Changing a nanobody against signal peptidase I

The target is signal peptidase I from Eubacteriales, possibly a single domain of it: MEPSYHNMQLVVLNKIDRLYQLGDVIAFQCKELNSVLVKRIVAGEGDTAYIRNGTLYVNGVESLFYPPEAFLYSGLLEEPIQLGKGEYLVIGDNLSESRDSRYPEVGVVKTGTIIGKICR

The starting nanobody is: QVQLVESGGGLVQAGDSLRLSCAASGLTLSNYIMGWFRQAPGREREFVASIWNEGSTTYGTDSVKGRFAISRDNAKNTMYLQMNSLKPEDTAVYYCAARHMRGVPGSSYYWGQGTQVTVSS

Modelled complex:
């Protein structure tokens, strides 16, 4: 999400609408990193997601978020992750530098850790 | 009931342009991520392009990105794929797809029936 949010003065958090959708940019507390992270939801409740040959798949179809072979690092998504209620996967826009759901310290993001979504 | 119907395919010469349309009924495009896929005979279906409800786009390869443009008109409930500088390797059945921004198990994508694009050398 770094390329999209260089100036936080222009960002408004929506803390009221807690219905999170694919493509929402969310701020959430990451306990392992002791930080608030800002990342984009790429898979949500009921989805199964994985990365194969650098391509993100959601429910067996190439994700509509990233081009094929965009991922040099698959991390936890080397194996399929089935998401339940209140569970989301997030990816940052700078794939080479983003610490996101591919990494164990972030992993699956649960609703209870989400502070709000970024208004645009 | 949801239907996606592609149109605008045909037989053209290399270098020509075509515009594909995907008309939707039974759903409101503004709640969906839309995309185009293609499948040539004997090959796996491949991603071509996608467009978000807010207009952000993604393309499958740099070659497609430089030649193809995805767009949509929410008022007409229709998505488009403008294909320029067509090459014989673009020959395929082109499918539109829609995924609700809130996923549910087992029903994540709606698919059209496809429209044939054939590019002769």
């Amino acid at each position: 999400m770094e390329p999209s949010y260089h100036n936080m003065q222009l960002v408004v958090l929506n803390k009221i609408d807690r219905l999170y959708q694919l493509g929402d940019v969310i701020a959430f507390q990451c306990k392992e990193l002791n930080s608030v992270l800002v990342k984009r939801i790429v898979a949500g409740e009921g989805d199964t997601a994985y990365i194969r040959n650098g391509t993100l798949y959601v429910n067996g179809v190439e994700s509509l978020f990233y081009p094929p072979e965009a991922f040099l690092y698959s991390g936890l998504l080397e194996e399929p992750i089935q998401l339940g209620k209140g569970e989301y996967l997030v990816i940052g826009d700078n794939l080479s530098e983003s610490r996101d759901s591919r990494y164990p310290e972030v992993g699956v993001v649960k609703t209870g850790t989400i502070i709000g979504k970024i208004c645009r | 009931q949801v239907q996606l119907v592609e149109s605008g395919g045909g037989l053209v010469q290399a270098g020509d342009s075509l515009r594909l349309s995907c008309a939707a009924s039974g759903l409101t495009l503004s709640n969906y991520i839309m995309g185009w896929f293609r499948q040539a005979p004997g090959r796996e279906r491949e991603f071509v392009a996608s467009i978000w409800n807010e207009g952000s786009t993604t393309y499958g390869t740099d070659s497609v990105k430089g030649r193809f443009a995805i767009s949509r008109d929410n008022a007409k409930n229709t998505m488009y794929l403008q294909m320029n500088s067509l090459k014989p390797e673009d020959t395929a059945v082109y499918y539109c797809a829609a995924r609700h921004m809130r996923g549910v198990p087992g029903s994540s994508y709606y698919w059209g029936q496809g429209t044939q694009v054939t590019v002769s050398s």

The starting site centres on a largely hydrophobic target loop containing V61, L64, F65, Y66, P67 and P68, together with target Q21, L22 and G23. The nanobody covers it with framework residues and its three binding loops, CDR1, CDR2 and CDR3. Numbering runs sequentially along each chain, not by an antibody scheme, and residues belong to the binder unless marked as the target's.

Every structure and every effect on binding here is computed, not measured. Each round alters the best design so far, called the reference.

1. What do W52I, T58E and R99D do together? In CDR2, W52 rests against target L22, G23 and F65, while T58 lies along target F65 to P67 and hydrogen-bonds to the backbone there. In CDR3, R99 forms a salt bridge with target D47. Result: the modelled interaction gets weaker, and the starting design remains the reference. The variant cannot be placed reliably. Losing a broad aromatic ring and putting an acid near target D47 are both plausible costs.

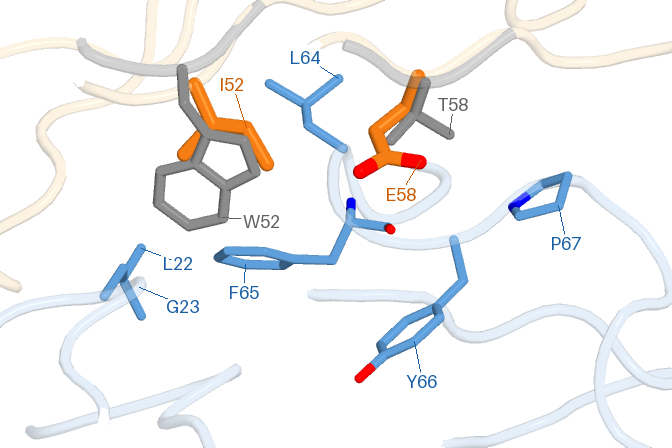
T58E and W52I beside target L22, G23 and L64 to P67, with old side chains gray, new ones orange and target residues blue. The close-ups each come from a single predicted structure, whose polar contacts are dashed; the text counts only contacts that most of the models share.

2. How do I33V, S50K and W52L fare? I33 in CDR1 touches target L22, L64 and F65. S50 in CDR2 touches target L64 and hydrogen-bonds to its backbone, and W52 covers target L22, G23 and F65. Result: the modelled interaction weakens, so the changes are dropped. No dependable pose emerges. Smaller side chains may leave the hydrophobic patch poorly covered, and lysine may bury an unpaired charge.

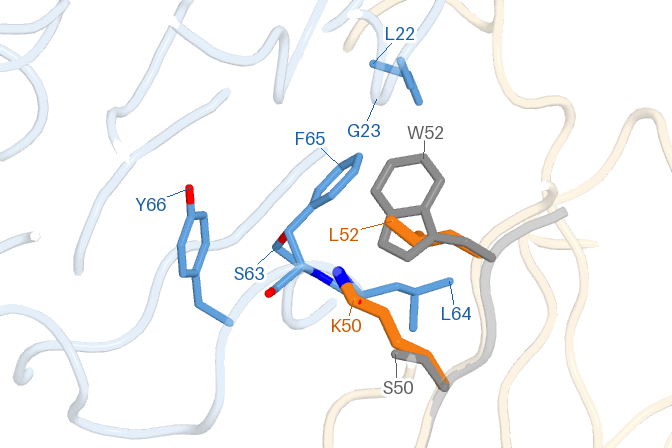
S50K and W52L near target L22, G23 and S63 to Y66.

3. What follows from M34L and Y59I? M34 in CDR1 only grazes target L64, as Y59 in CDR2 does target P67. Result: the modelled interaction is about the same, and the reference stays. L34 brushes target F65, I59 has no lasting contact, and framework F47 gains target Y66. Both changed positions probably contribute little to the interface.

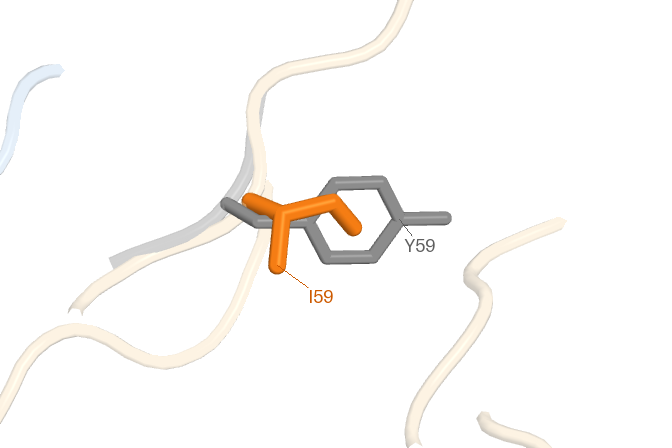
Y59I, with no target residue close enough to draw.

4. What about S50P and Y59K? These replace the serine bonded to the backbone of target L64 and the tyrosine at the edge of target P67. Result: a weaker modelled interaction leaves the reference in place. The binder's position is uncertain. Proline has neither a hydroxyl nor a backbone NH and may distort the start of CDR2, although the lysine could also contribute.

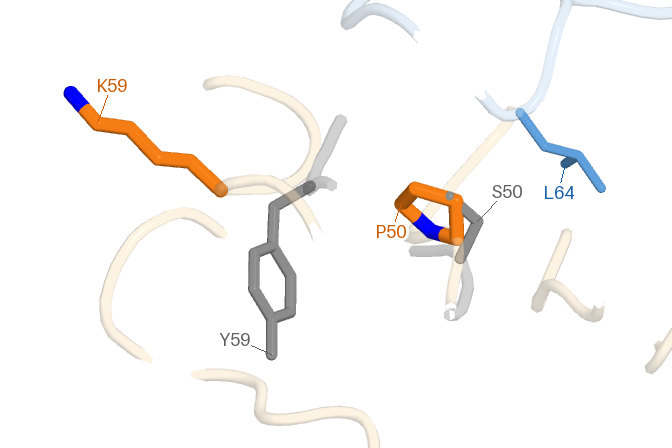
S50P and Y59K with target L64.

5. What happens with T58N, S108D and Y109R? T58 lies along target F65 to P67. In CDR3, S108 has no stable partner, while Y109 leans on target V61 and L64. Result: the modelled interaction gets weaker, and nothing is kept. There is no trustworthy pose to inspect, but more polar or charged side chains probably suit this hydrophobic loop poorly.

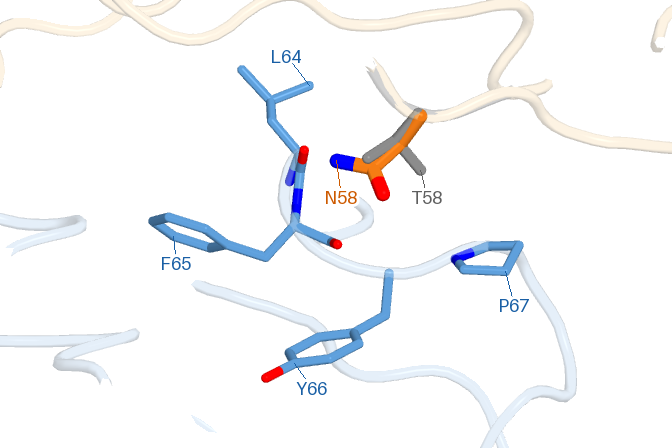
T58N beside target L64 to P67.

6. How do E54D, S56I and V104T affect the design? E54 and S56 in CDR2 make no consistent contact, and V104 in CDR3 just reaches target E45. Result: the modelled interaction gets stronger, and this variant becomes the reference. D54 forms a salt bridge with target R40 and touches target R120, while I56 rests against both arginines. T104 makes a backbone hydrogen bond to target N59. Elsewhere, F47 gains target Y66 and Y109 bonds to the backbone of target L64, while S50 loses its packing against target L64, T58 loses target Y66, and R99 loses its salt bridge. The gain may come from pairing an arginine's charge while covering its nonpolar stem, though no change is tested alone.

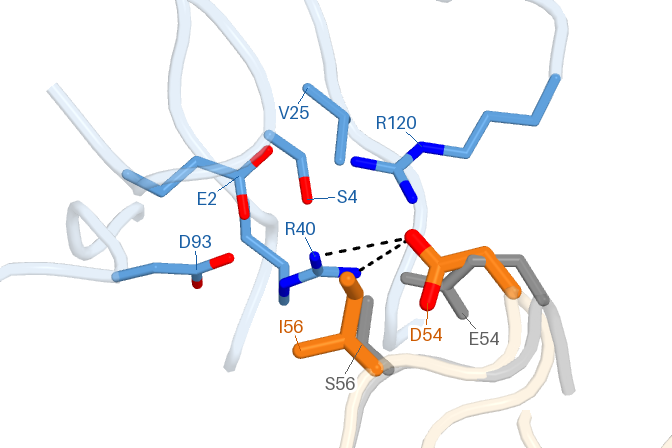
E54D and S56I near target V25, R40, D93 and R120.

7. What comes of T58V and P105S? T58 now touches target P67, and P105 in CDR3 sits against target G46. Result: the modelled interaction holds roughly steady, so neither change is adopted. V58 reaches target Y66 as well as P67, S105 has no regular contact, and I33 gains target L64. Valine resembles threonine in shape, which suggests that position 58 can do without a hydroxyl.

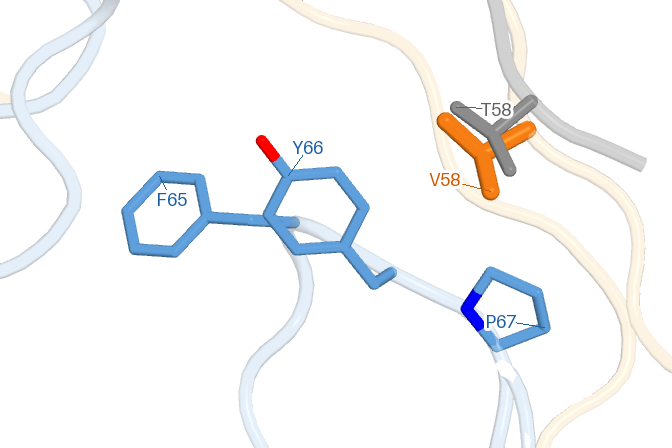
T58V beside target F65, Y66 and P67.

8. Where do D54S and T104N lead? D54 pairs with target R40 and touches target R120, while the backbone of T104 bonds to target N59. Result: the modelled interaction becomes much weaker, and the reference stands. The variant finds no reliable placement. The missing negative charge is the likelier cause, since asparagine could in principle keep a backbone bond.

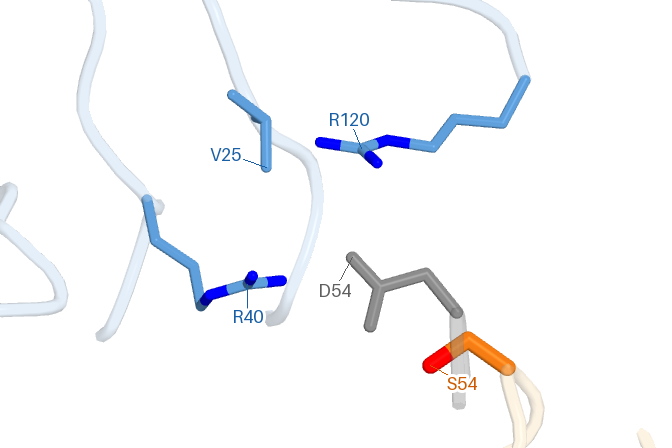
D54S with target V25, R40 and R120.

9. What is the effect of L29F, N31D and G106A? L29 and N31 in CDR1 have no steady partners, and G106 in CDR3 skims target N59. Result: the set is discarded, with a far weaker modelled interaction. No clear pose forms, and the old contacts do not explain the loss. Altered loop shape is one possibility.

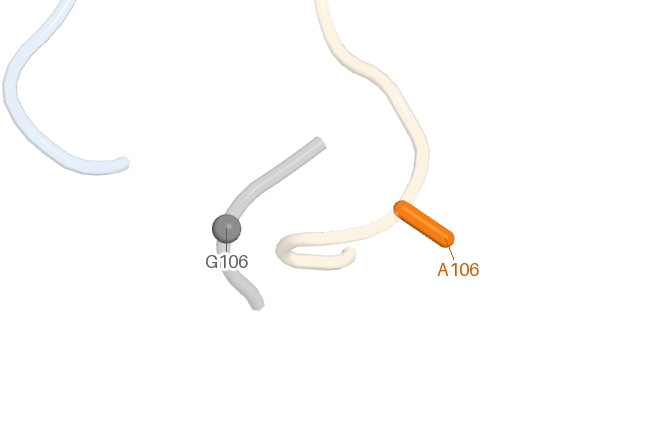
G106A, with no target residue within drawing range.

10. How does the design respond to T57P and M101L? T57 in CDR2 makes no lasting contact. M101 in CDR3 touches target Q21 and shares a backbone hydrogen bond with target L22. Result: the modelled interaction strengthens, and both changes enter the reference. P57 also lacks a partner, L101 only grazes target L22, P105 gains target N59, and I33 loses target L22. These contacts do not account for the gain, but proline may stiffen CDR2 in a useful shape.

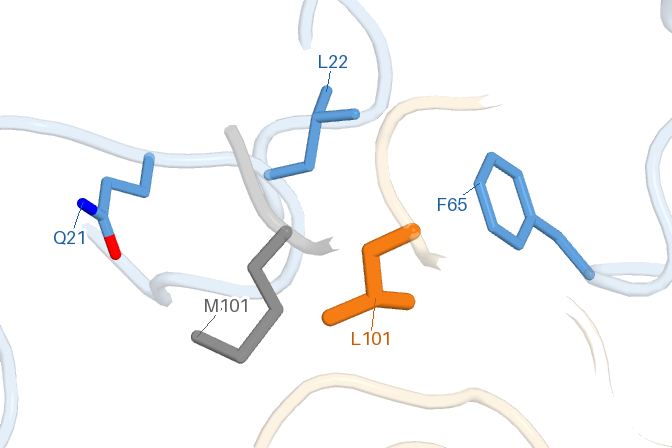
M101L near target Q21, L22 and F65.

11. What if I33L is combined with the reversal L101M? I33 rests on target L64 and F65, and L101 lightly meets target L22. Result: the modelled interaction is essentially unchanged, and the reference is retained. L33 touches target L22 and F65, M101 regains target Q21, and I56 gains target R120, while P105 loses target N59. These exchanges may simply balance.

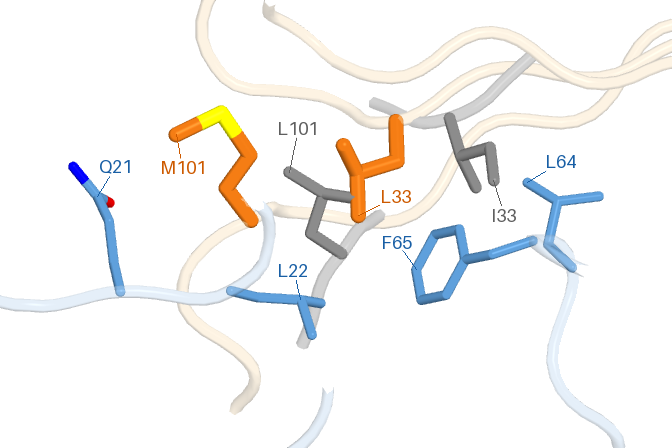
I33L and L101M with target Q21, L22, L64 and F65.

12. What do I33V, D54E and Y109L bring? I33 contacts target L64 and F65, and D54 pairs with target R40. Y109 lies against target L64 and now bonds to the backbone of target E62. Result: the modelled interaction weakens sharply, and none is carried forward. The pose is unresolved. Shrinking two side chains around target L64 may loosen the packing, while the longer acid may fit less well.

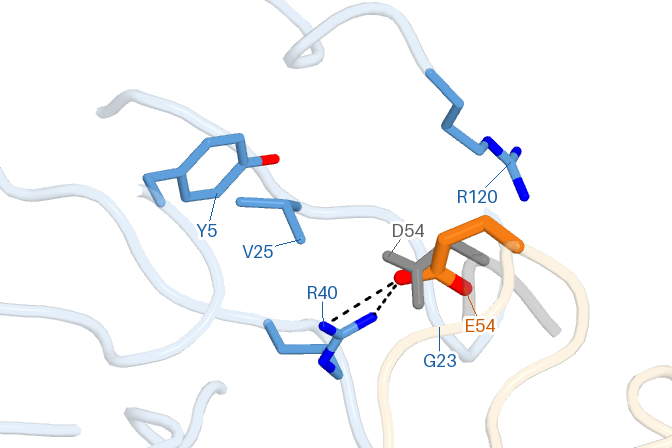
D54E among target Y5, G23, V25, R40 and R120.

13. How do T58G and Y109L turn out? T58 touches target Y66, while Y109 meets target L64 and the backbone of target E62. Result: the modelled interaction is much weaker, so the reference stays. G58 has no stable contact, L109 keeps target L64 but lacks the hydrogen bond, and P105 loses target N59. Glycine offers no side chain and leucine no hydroxyl, so the hold on this loop probably suffers at both places.

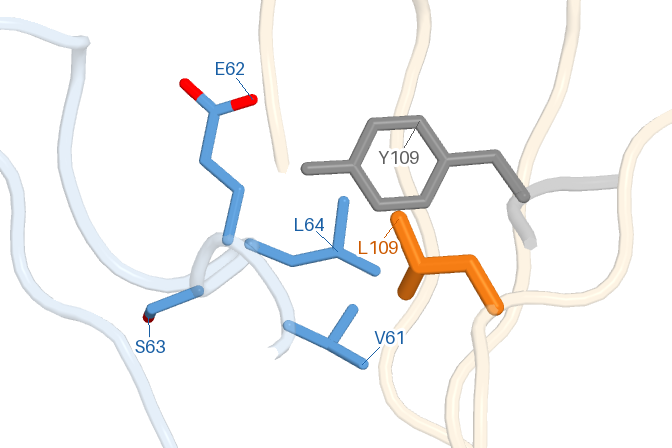
Y109L beside target V61 to L64.

14. What happens when D54E comes with G103E and T104L? D54 pairs with target R40, and G103 and T104 in CDR3 both brush target N59. Result: the modelled interaction gets weaker, and the changes are set aside. E54 keeps the salt bridge, E103 has no consistent partner, and L104 still brushes target N59. The contacts explain little. The longer acid may pair less comfortably, or CDR3 may miss the flexibility of glycine.

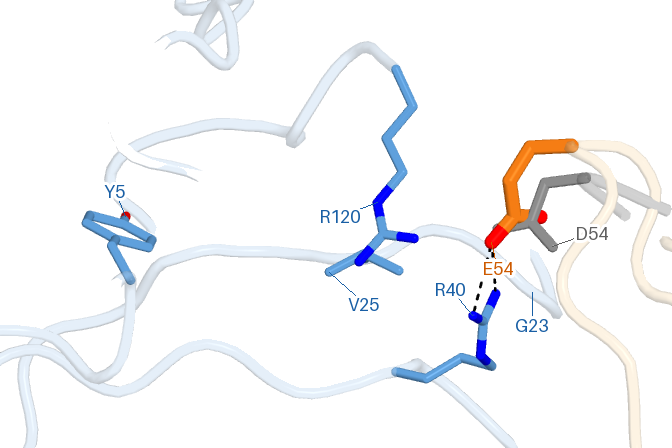
D54E with target R40, R120, Y5, G23 and V25.

15. What about D54Y with P105I? D54 supplies the salt bridge to target R40, and P105 rests against target N59. Result: a much weaker modelled interaction rules the pair out. The binder cannot be positioned with confidence. A bulky, neutral tyrosine cannot replace the charge pairing, which is a likely cost, and losing proline may also reshape CDR3.

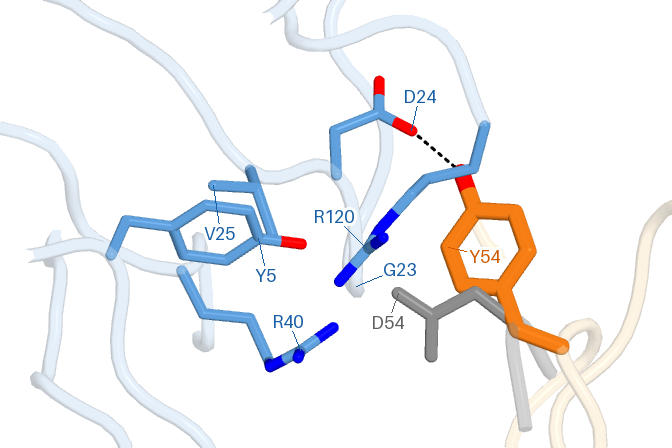
D54Y near target G23, D24, V25, R40 and R120.

16. How do D54T and G103Y compare with the reference? They replace the acid facing target R40 and the glycine skirting target N59. Result: the modelled interaction is far weaker, and the reference carries on. No settled pose appears. Every neutral replacement for D54 so far accompanies a large loss, which points to the charge, although each comes with a CDR3 change.

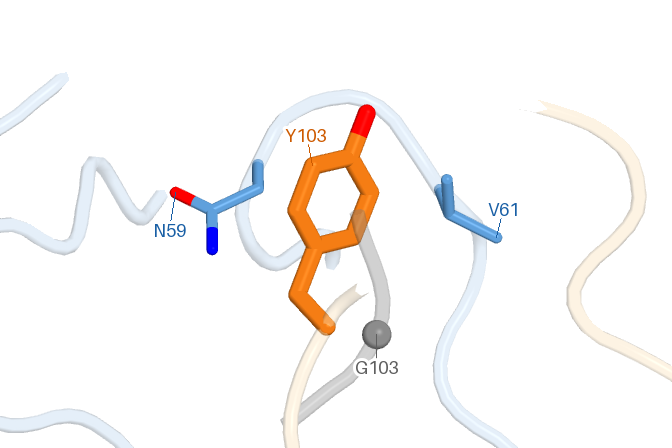
G103Y beside target N59 and V61.

17. What does pairing I33L with P105S do? I33 sits against target L64 and F65, and P105 against target N59. Result: the modelled interaction grows stronger, making this the new reference. L33 keeps only target F65, and S105 just reaches target N59. Meanwhile W52 gains target L22, and R99 settles against target L22 and F65. Both changes appear in earlier rounds with little net effect, so the benefit seems to depend on context, perhaps through repacking of neighbours.

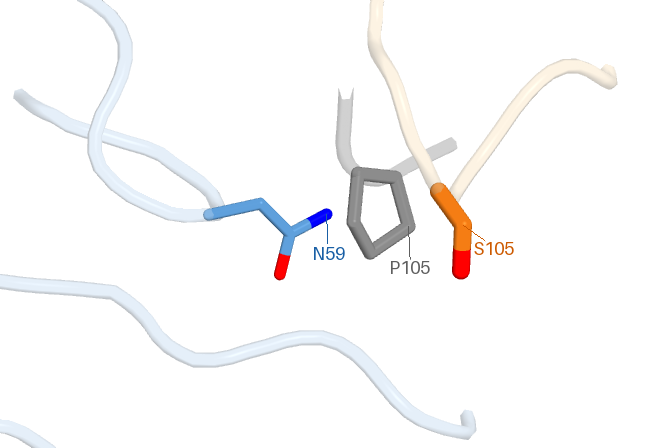
P105S beside target N59.

18. What follows from S50I and T58I? S50 now hydrogen-bonds to the backbone of target F65, and T58 touches target Y66. Result: the modelled interaction gets much stronger, and both changes are kept. I50 lightly meets target L64 and F65, and I58 stays on target Y66. F47 gains target F65, I56 gains target R120, and L101 forms a backbone hydrogen bond with target L22. Exchanging two small polar side chains for hydrophobic ones may seat the whole binder better, though their shares cannot be separated.

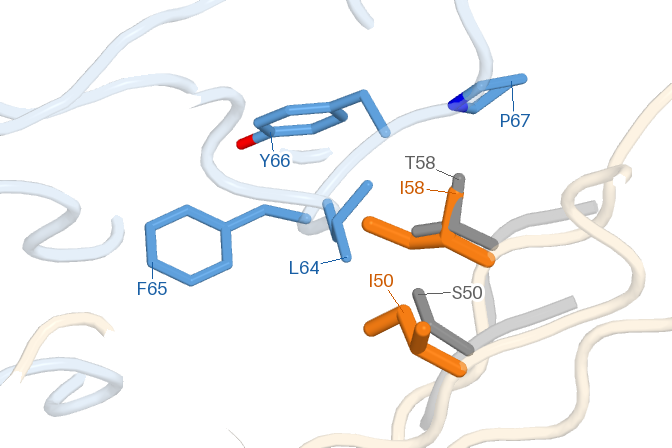
T58I and S50I along target L64 to P67.

The best design overall comes from round 18 and carries I33L, S50I, E54D, S56I, T57P, T58I, M101L, V104T and P105S. Its modelled interaction is much stronger than that of the starting nanobody, and its interface is confidently predicted.

Its sequence is: QVQLVESGGGLVQAGDSLRLSCAASGLTLSNYLMGWFRQAPGREREFVAIIWNDGIPIYGTDSVKGRFAISRDNAKNTMYLQMNSLKPEDTAVYYCAARHLRGTSGSSYYWGQGTQVTVSS

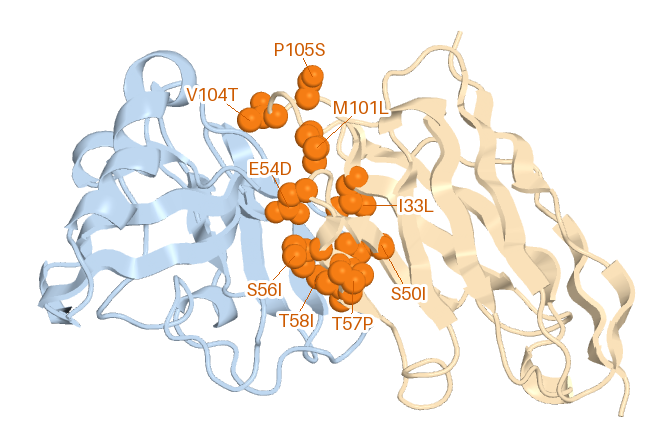
The whole final complex, with the target pale blue, the binder pale orange and side chains that differ from the start as orange spheres.

What does this target want from a binder? The predictions favor hydrophobic cover for target L64 to P67, supplied by L33, W52, I58, Y109 and framework F37, F47 and W111. W52 and R99 span target L22 and F65, and isoleucines at 50 and 58 do well as a pair. Around this core, the predictions favor an acid at 54, preferably aspartate, facing target R40, with I56 against target R120. Hydrogen bonds complete the interface, from L101 to the backbone of target L22, from S107 to target N59, and from Y109 to the backbone of target S63.

The predictions disfavor neutral replacements for D54, smaller aliphatic residues in place of W52 or Y109, arginine at 109, lysine or proline at 50, and glycine, asparagine or glutamate at 58. Each of these is tested only alongside other changes, so the patterns that recur across rounds are the firmest guide.